User: The binder covers a mostly greasy patch of helix on the target, along with a neighbouring strand edge and a charged rim. The target is the major region of an Orn/Lys/Arg decarboxylase from Methylocaldum marinum, a family that strips carbon dioxide from basic amino acids. The binder is an antibody Fv.
Target sequence: MEDRKRTTEARILSHFPEVRTKVLASPEFAAWLSSLTALDVDGETLYLRGGDMLRDKDQVIFEWARQHGLLTDAAISRAMKAEDE
Starting heavy and light chains: VH: QVQLVQSGAEVKKPGSSVKVSCKASGGSILFYVISWVRQAPGQGLEWMGGIFDLLEKANYAQKFQGRVTITADESTSTAYMELSSLRSEDTAVYYCARGHLRDLGGKLVHPSFFDIWGQGTTVTVSS VL: QSALTQPASVSASPGQSITISCTGTSSDIGLYDTVSWYQQHPGKAPKLLIFDVNKRPSGVSHRFSGSKSGNTASLTISGLQAEDEADYYCSSNDSSGNLVFGTGTKVTVL

Folding the sequences together gives this model.
Amino acid sequence: MEDRKRTTEARILSHFPEVRTKVLASPEFAAWLSSLTALDVDGETLYLRGGDMLRDKDQVIFEWARQHGLLTDAAISRAMKAEDE
Amino acid sequence: QVQLVQSGAEVKKPGSSVKVSCKASGGSILFYVISWVRQAPGQGLEWMGGIFDLLEKANYAQKFQGRVTITADESTSTAYMELSSLRSEDTAVYYCARGHLRDLGGKLVHPSFFDIWGQGTTVTVSS
Amino acid sequence: QSALTQPASVSASPGQSITISCTGTSSDIGLYDTVSWYQQHPGKAPKLLIFDVNKRPSGVSHRFSGSKSGNTASLTISGLQAEDEADYYCSSNDSSGNLVFGTGTKVTVL
């Protein structure tokens, strides 16, 4: 096992494997990702647009799932309670 | 300031495998496609495949399907290319390159250009 | 699978303009506006010059321009300089979304 700690988002998502599958298969999610990194006219690289706080796969997947109703506050609260210990 | 730094040169026997690493320093690979392009001595550039790790999706050129495996480790910002069943024709310089996602009529996980390239890794296959 | 066709070599004197062609099919160059061009000096990695047919990344000289008509893309280098002596490659996505490179063009500055 690696020595790193899992993020809060990774811990929550581990309780909802079907959510991860749905997000990763979503054409809308893929389209959104492609809009974050496109180069601009005259070649300026477009860095993370509104995504500077998104640091890893689980954080990106979690945020999309919340915004699109795939994870509710109640489900998140239950998962955090289950991770208690 | 992002740089792609590749592992060192390899000398391999026919039939063996090689695994080349490509580490992004000064930035993340999270939102990019990391592709592998090779160049045999005196020859042109040849795309082998690439990975968009965030979607856990890798694509391979038909020529290399079944012999190449491209993976990534987000925690180290490192991509890997492993080529198996090596032949003398696989002697080449292998480059990794950072690409951007493109919307190709609903095919959203394919790069169209590479703005940052690694320094190249020479793989020599000889008996 | 099939490489895009480029002339093997092009030469001109300093200050002149050259155009490098890159010919594909209606299933690649003719299908998408994703042509890119790369410059490669001996022993060096390729460098992106043009993307999306005619767009120039930051830091690339305005002497480089790209265009496309039908199944043929073109890179024009105006005001040719000694340091432009290099190999040049085009690339495009094919109908499967895979990348295909051109055969490469050696530019010689006379």
How does the starting design hold on?

Model: Every pose and binding verdict here is computed, and no experiment stands behind any of them. I write H: and L: for the binder's chains, each numbered straight through, and leave target residues unprefixed. In the starting model, H:F31, H:F52, H:L54 and H:L55 cover the greasy helical patch around F29, L33 and V60. H:D53 pairs with K57 and H:E56 with R20, both as salt bridges. H:H100 and H:F113 rest on L39, as does L:F51 from the light chain. This design is the first baseline.

User: Give a verdict on H:D53->K/H:L54->F/H:L108->W/H:F113->V, two edits in CDR-H2 and two in CDR-H3: tighter, looser, or same binding?

Model: Looser, by prediction, so the baseline stays. The model finds no trustworthy placement for this variant, so its new contacts can't be read. In the baseline, H:D53 holds target K57 by a salt bridge and a hydrogen bond from its own backbone, H:L54 covers F29, L33 and V60, H:L108 sits on A30, and H:F113 on L39. A likely contributor is H:K53, which would set a positive charge against the positive K57.

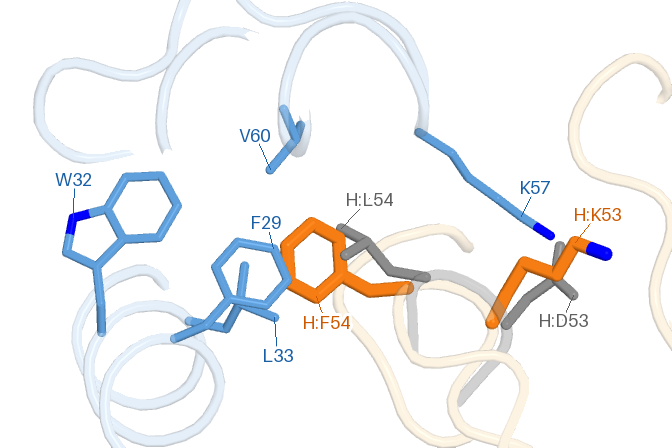
H:L54->F and H:D53->K laid onto the earlier pose near target F29, L33, K57 and V60, with old side chains gray, new ones orange and the target's blue. Here and below, any dashes link polar atoms that lie close in one sampled model; the discussion ignores those that don't recur across predictions.

User: How does the H:L54->M/H:H100->Q/H:F113->L variant compare with the baseline in affinity? The first edit is in CDR-H2, the others in CDR-H3.

Model: It is predicted to outperform the baseline by a wide margin, and all three edits carry forward. H:M54 keeps F29, L33 and V60 and adds K57 and I61, perhaps because methionine is long and flexible. H:Q100 still meets L39, but now also reaches T37 and A38, with a side-chain hydrogen bond to the backbone of A38. H:L113 stays on L39, while H:L101 loses L33. The edits arrive together, so none can claim the gain.

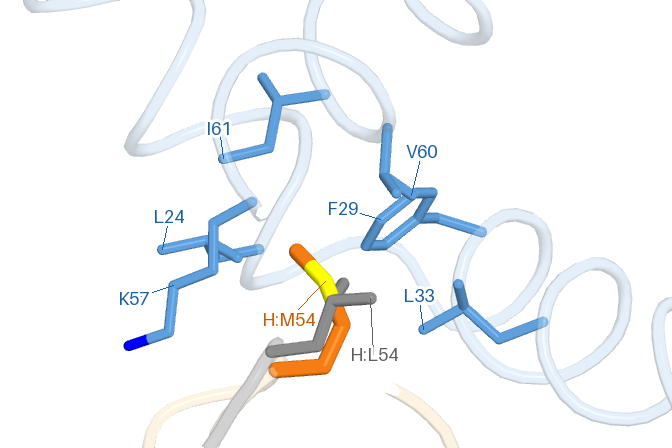
H:L54->M beside target F29, L33, K57, V60 and I61.

User: In what direction, if any, would H:F31->K/H:Y32->R/H:L101->I move binding? That is two neighbours in CDR-H1 and one CDR-H3 residue.

Model: Sharply downward, according to the model, and the baseline is unchanged. No reliable pose emerges. Before the step, H:F31 is buried against L33, L36 and V60, H:Y32 only grazes T45, and H:L101 lies loosely near A30 and S34. The probable trouble is H:K31, which would bring a charge to a greasy pocket.

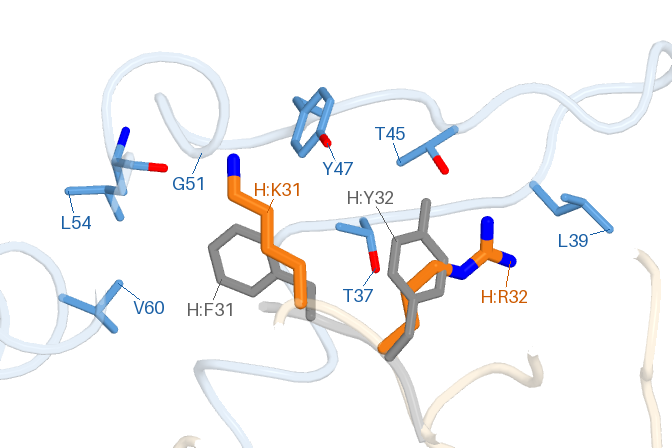
H:F31->K and H:Y32->R laid onto the earlier pose, near target T37, T45 and V60.

User: Give a verdict on H:L30->Q/H:Y32->W/H:L108->I, again mixing CDR-H1 and CDR-H3: tighter, looser, or same?

Model: About the same, as predicted, so the baseline is kept. H:Q30 trades contact with D56 and K57 for R55, including a side-chain hydrogen bond to that residue's backbone. H:W32 settles on T37 and L48, where tyrosine has only a light touch on T45, and H:I108 stays on A30. Elsewhere H:F31 gains R55 but gives up V60, H:M54 lets go of F29, and H:E74 loses its hydrogen bond to the backbone of K57. The gains and losses plausibly cancel.

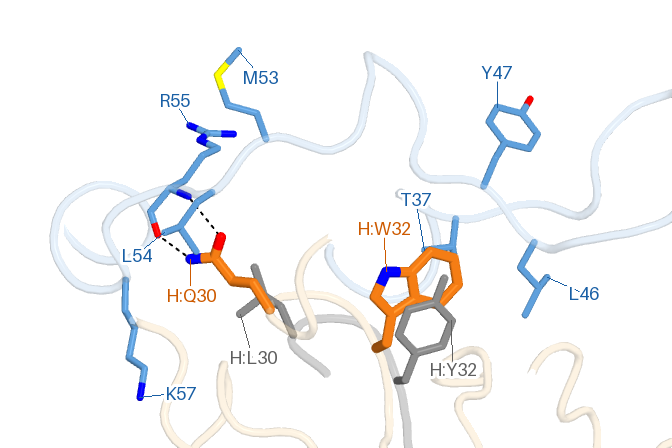
H:L30->Q and H:Y32->W near target T37, R55 and K57.

User: How would H:L55->V, a single edit in CDR-H2, compare with the baseline in affinity?

Model: It falls far short in the predictions, and the baseline holds. H:L55 normally nestles against F29, A30 and L33, and with valine there the model can't settle on a pose. Valine is smaller than leucine, so it may fill this greasy spot less well. Since nothing else changes, the predicted loss belongs to this edit.

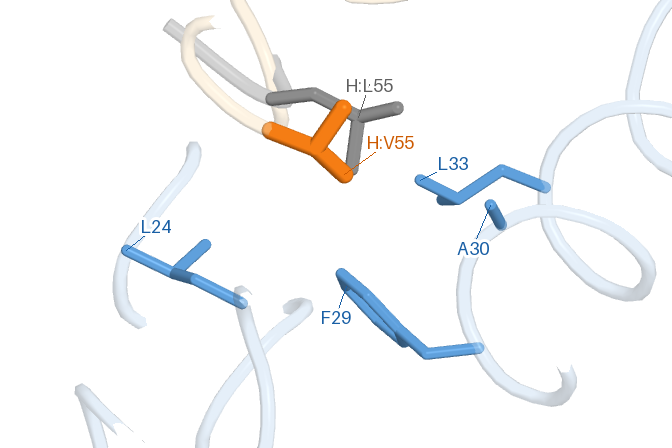
H:L55->V beside target L24, F29, A30 and L33.

User: Which way would H:S28->T/H:Q100->D/H:D103->E move binding? The first is in CDR-H1, the other two in CDR-H3.

Model: Strongly downward, on the computed ranking, so nothing is carried forward. The pose is again unreliable. H:S28 has no lasting contact to lose, and H:D103 only skims A31 and S34. H:Q100 matters more in the baseline: it covers T37, A38 and L39 and hydrogen-bonds to the backbone of A38. Aspartate is shorter and charged, so it may not replace that reach, though the three edits can't be separated.

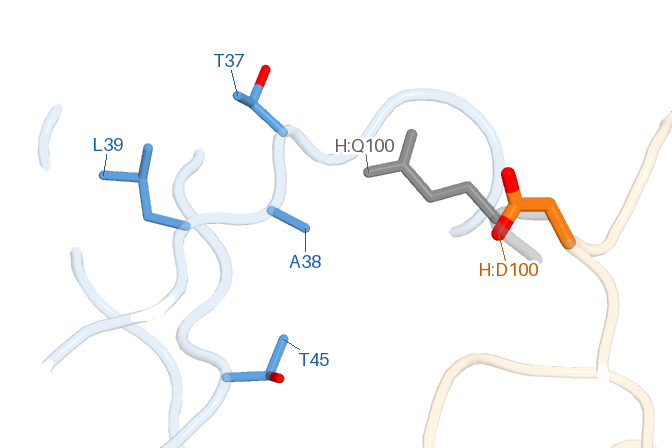
H:Q100->D beside target T37, A38, L39 and T45.

User: Give a verdict on H:Y32->L/H:D103->E/H:D115->F, one CDR-H1 edit and two in CDR-H3.

Model: Much looser, the model predicts, and the baseline remains. All three positions have only light contacts beforehand: H:Y32 with T45, H:D103 with A31 and S34, H:D115 with L39. With no dependable pose afterwards, those contacts don't explain so large a drop, and the edit responsible can't be identified.

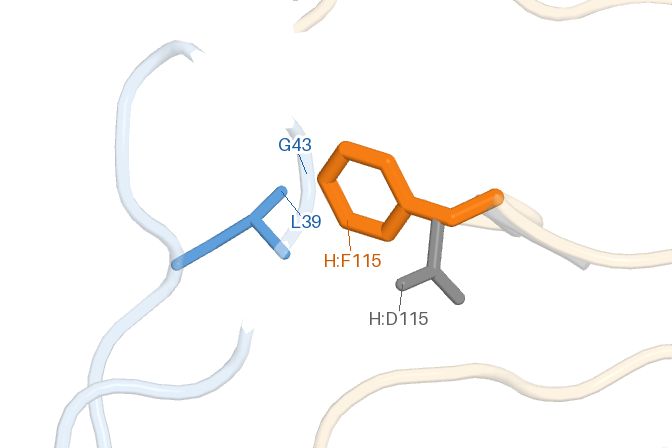
H:D115->F laid onto the earlier pose near target L39 and G43.

User: How does H:F31->N/H:L101->D/H:L108->G/H:D115->N compare with the baseline? It spans CDR-H1 and CDR-H3.

Model: It is expected to bind far more weakly, so the baseline stands. The baseline has H:F31 against L33, L36 and V60, H:L108 on A30, H:L101 loosely by A30 and S34, and H:D115 lightly by L39. The variant has no trustworthy pose. Three greasy side chains are replaced by a polar one, a charged one and none at all, which probably costs much of the cover over this patch.

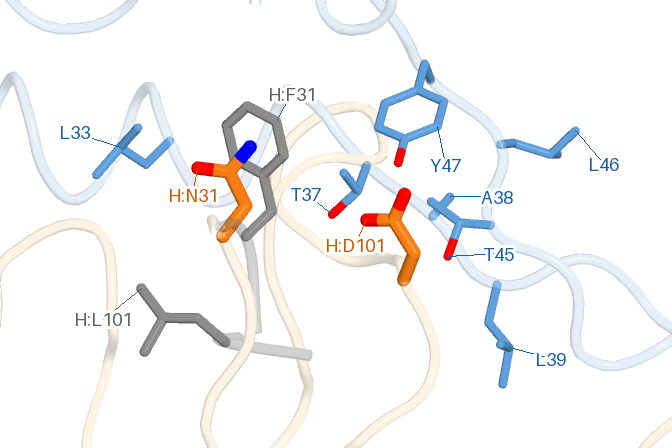
H:F31->N and H:L101->D laid onto the earlier pose, near target L33, T37 and L39.

User: In what direction would H:D53->S/H:L55->Y/H:L113->Y/H:D115->Y go, with two edits in CDR-H2 and two in CDR-H3?

Model: Steeply downward, by prediction, and the baseline doesn't change. H:D53 gives the baseline its salt bridge and backbone hydrogen bond to K57, H:L55 fits against F29, A30 and L33, H:L113 rests on L39, and H:D115 sits loosely beside it. None of these can be traced in the variant, whose pose is unclear. Serine carries no charge, so the salt bridge to K57 can't form, which may be part of the loss.

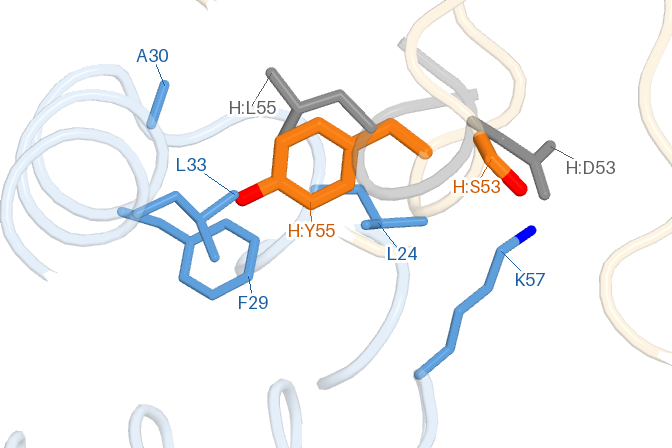
H:L55->Y and H:D53->S laid onto the earlier pose, near target F29, A30, L33 and K57.

User: Give a verdict on H:Y32->F, alone in CDR-H1: tighter, looser, or same?

Model: Tighter, the predictions say, and H:F32 joins the baseline. The tyrosine only brushes T45, whereas the phenylalanine makes firm contact with T37. H:Q100 loses A38 in exchange. Phenylalanine keeps the aromatic ring without the polar hydroxyl, which may suit this spot better. As the only edit, it earns the predicted gain.

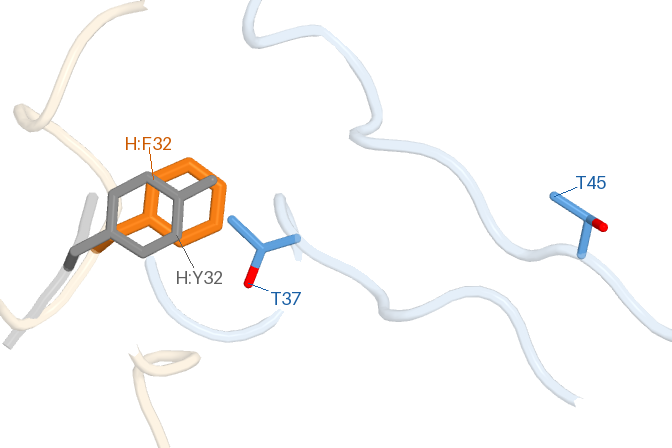
H:Y32->F beside target T37 and T45.

User: How does H:L30->D/H:D103->E/H:L108->Y compare with the baseline, with one edit in CDR-H1 and two in CDR-H3?

Model: It is predicted to be far weaker, and the baseline is retained. H:Y108 actually gains, keeping A30 and adding P27, with a side-chain hydrogen bond to P27's backbone. But H:D30 keeps only a faint touch on K57 where leucine covers both D56 and K57, H:E103 loses a slight contact with A31, and H:M54 loses I61. One plausible cost is H:D30 bringing a negative charge near the negative D56.

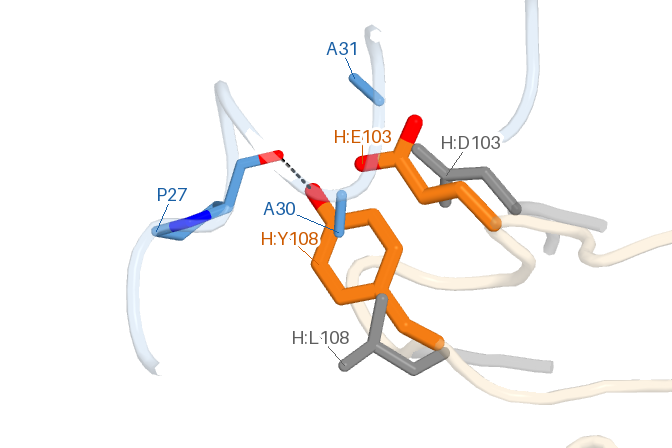
H:L108->Y and H:D103->E near target P27, A30 and A31.

User: Which way, if any, does L:P57->A in CDR-L2 move binding?

Model: No clear direction; predicted binding stays about where it is, and the baseline keeps its proline. Neither residue has a steady contact with the target, which fits the flat result.

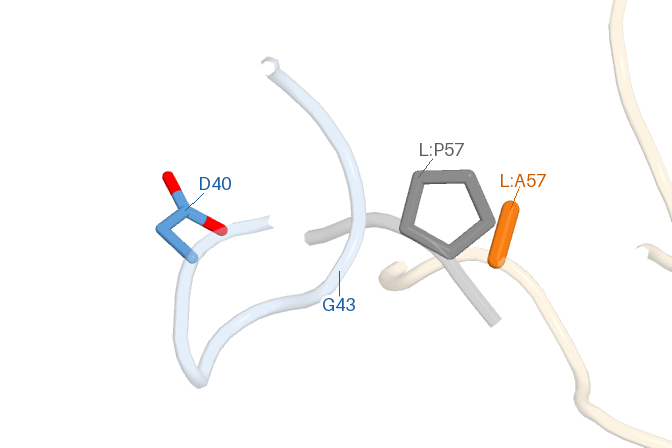
L:P57->A near target D40 and G43.

User: Give a verdict on H:M54->I/H:Q100->N/H:L108->Q/H:L113->A, one edit in CDR-H2 and three in CDR-H3.

Model: Much looser, in the model's estimate, so the baseline is kept. There, H:M54 spans F29, L33, K57, V60 and I61, H:Q100 hydrogen-bonds through its side chain to both the backbone and side chain of T37, H:L108 sits on A30, and H:L113 on L39. The variant yields no reliable pose. Alanine offers L39 much less greasy surface than leucine, a likely cost, but the four edits can't be told apart.

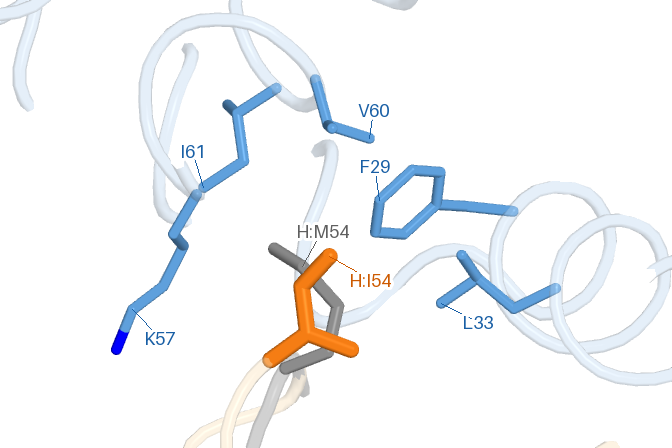
H:M54->I beside target F29, L33, K57, V60 and I61.

User: How does H:K57->E/H:L101->F/H:P111->D/L:P57->A compare with the baseline? It touches CDR-H2, CDR-H3 and CDR-L2.

Model: It is predicted to outperform the baseline, and all four edits carry forward. H:F101 covers A30 as well as S34, where leucine has only S34, probably thanks to its larger greasy side chain. H:E57 has no steady contact, like the lysine before it; H:D111 gains a faint one with L39, and L:A57 with T45. Nearby, H:L108 adds A31, L:F51 adds T45, and the side chain of L:S58 hydrogen-bonds to the backbone of G43, while H:E56 loses packing against target K57. L:P57->A is neutral alone in the previous baseline, but the other three aren't isolated.

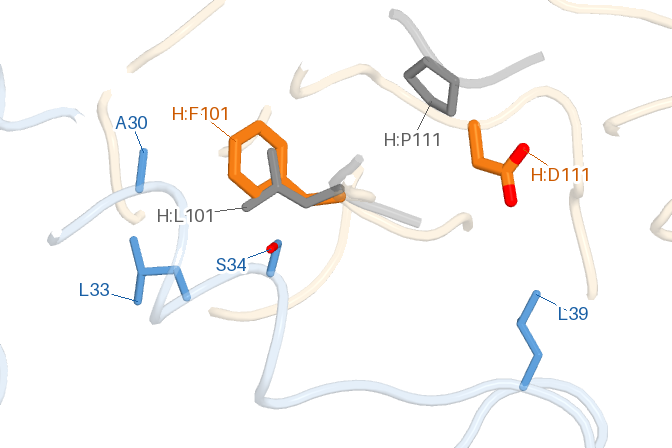
H:L101->F and H:P111->D near target A30, L33, S34 and L39.

User: In what direction would H:G99->L, a lone edit in CDR-H3, move binding?

Model: Far downward, as computed, and the baseline stays. H:G99 makes only slight contact with L46, so little contact is there to lose, yet the model no longer finds a dependable pose. The leucine's added bulk may not fit here. This edit alone accounts for the predicted drop.

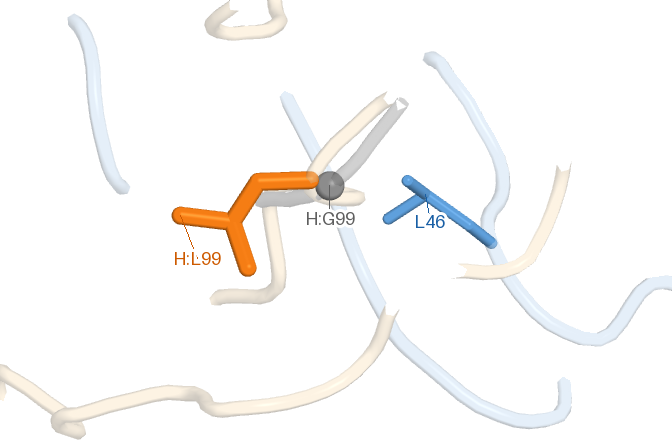
H:G99->L laid onto the earlier pose near target L46.

User: Give a verdict on H:F32->L/H:D53->E/H:L113->K, one edit in each heavy-chain CDR.

Model: Much looser, by prediction, and the baseline is unchanged. The binder lands in a different pose, where none of the three residues keeps a steady target contact. That gives up H:F32 on T37 and L46, H:D53's salt bridge and backbone hydrogen bond to K57, and H:L113 on L39. H:K113 would put a charge beside greasy L39, one possible reason, though the edits can't be separated.

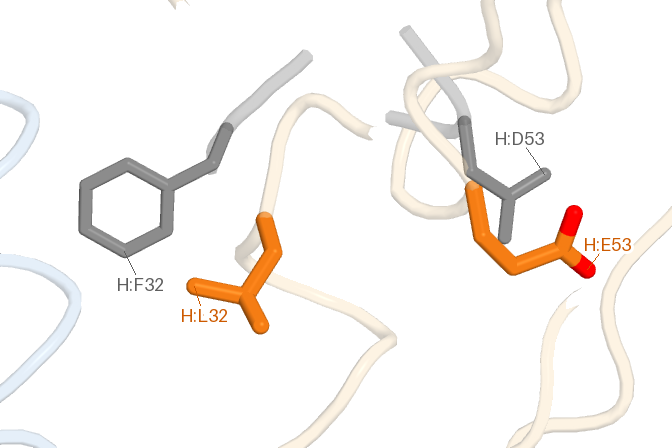
H:F32->L and H:D53->E with the old binder laid onto the new pose, where no target residue is close enough to be drawn.

User: Which design is best overall, and what does its sequence look like?

Model: The baseline formed at the H:K57->E/H:L101->F/H:P111->D/L:P57->A step is the best, predicted to bind far better than the start. It also carries H:L54->M, H:H100->Q, H:F113->L and H:Y32->F.
Final heavy and light chains: VH: QVQLVQSGAEVKKPGSSVKVSCKASGGSILFFVISWVRQAPGQGLEWMGGIFDMLEEANYAQKFQGRVTITADESTSTAYMELSSLRSEDTAVYYCARGQFRDLGGKLVHDSLFDIWGQGTTVTVSS VL: QSALTQPASVSASPGQSITISCTGTSSDIGLYDTVSWYQQHPGKAPKLLIFDVNKRASGVSHRFSGSKSGNTASLTISGLQAEDEADYYCSSNDSSGNLVFGTGTKVTVL

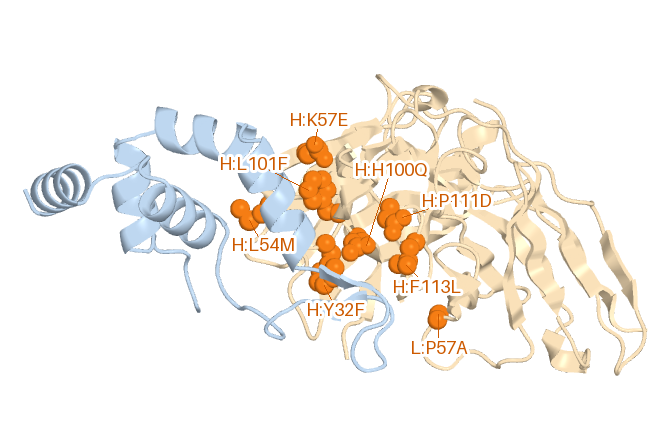
The whole final complex, target pale blue and binder pale orange, with side chains that differ from the start as orange spheres.

User: So what does this target want from a binder?

Model: The predictions favor a greasy core with a few well-placed polar contacts. For F29, L33 and V60, keep H:F31 aromatic, H:M54 long and flexible, and H:L55 as leucine. The valine result at 55 is the clearest, since it stands alone; lysine and asparagine at 31 appear only in losing combinations.

At 32, favor an aromatic, with phenylalanine the best supported. Tryptophan sits in a neutral combination, and leucine in two losing ones. Near A30 and S34, H:F101 looks promising but unproven alone, and H:L108 is a sound greasy choice. H:L113 suits L39; valine, tyrosine, alanine and lysine there all occur in losing combinations.

For polar contacts, keep H:D53 for K57, H:E56 for R20 and K57, and H:Q100 for T37. Charge alone may not be enough at 53, because glutamate also features in a losing set. Shorter aspartate and asparagine at 100 do too.

Avoid bulk at H:G99, charges facing the greasy patch, and an acid at H:30 near D56. Be wary of changing H:D103 or H:D115, though no step tests either alone. In the light chain, L:F51 and L:S58 add support around L39, G43 and T45.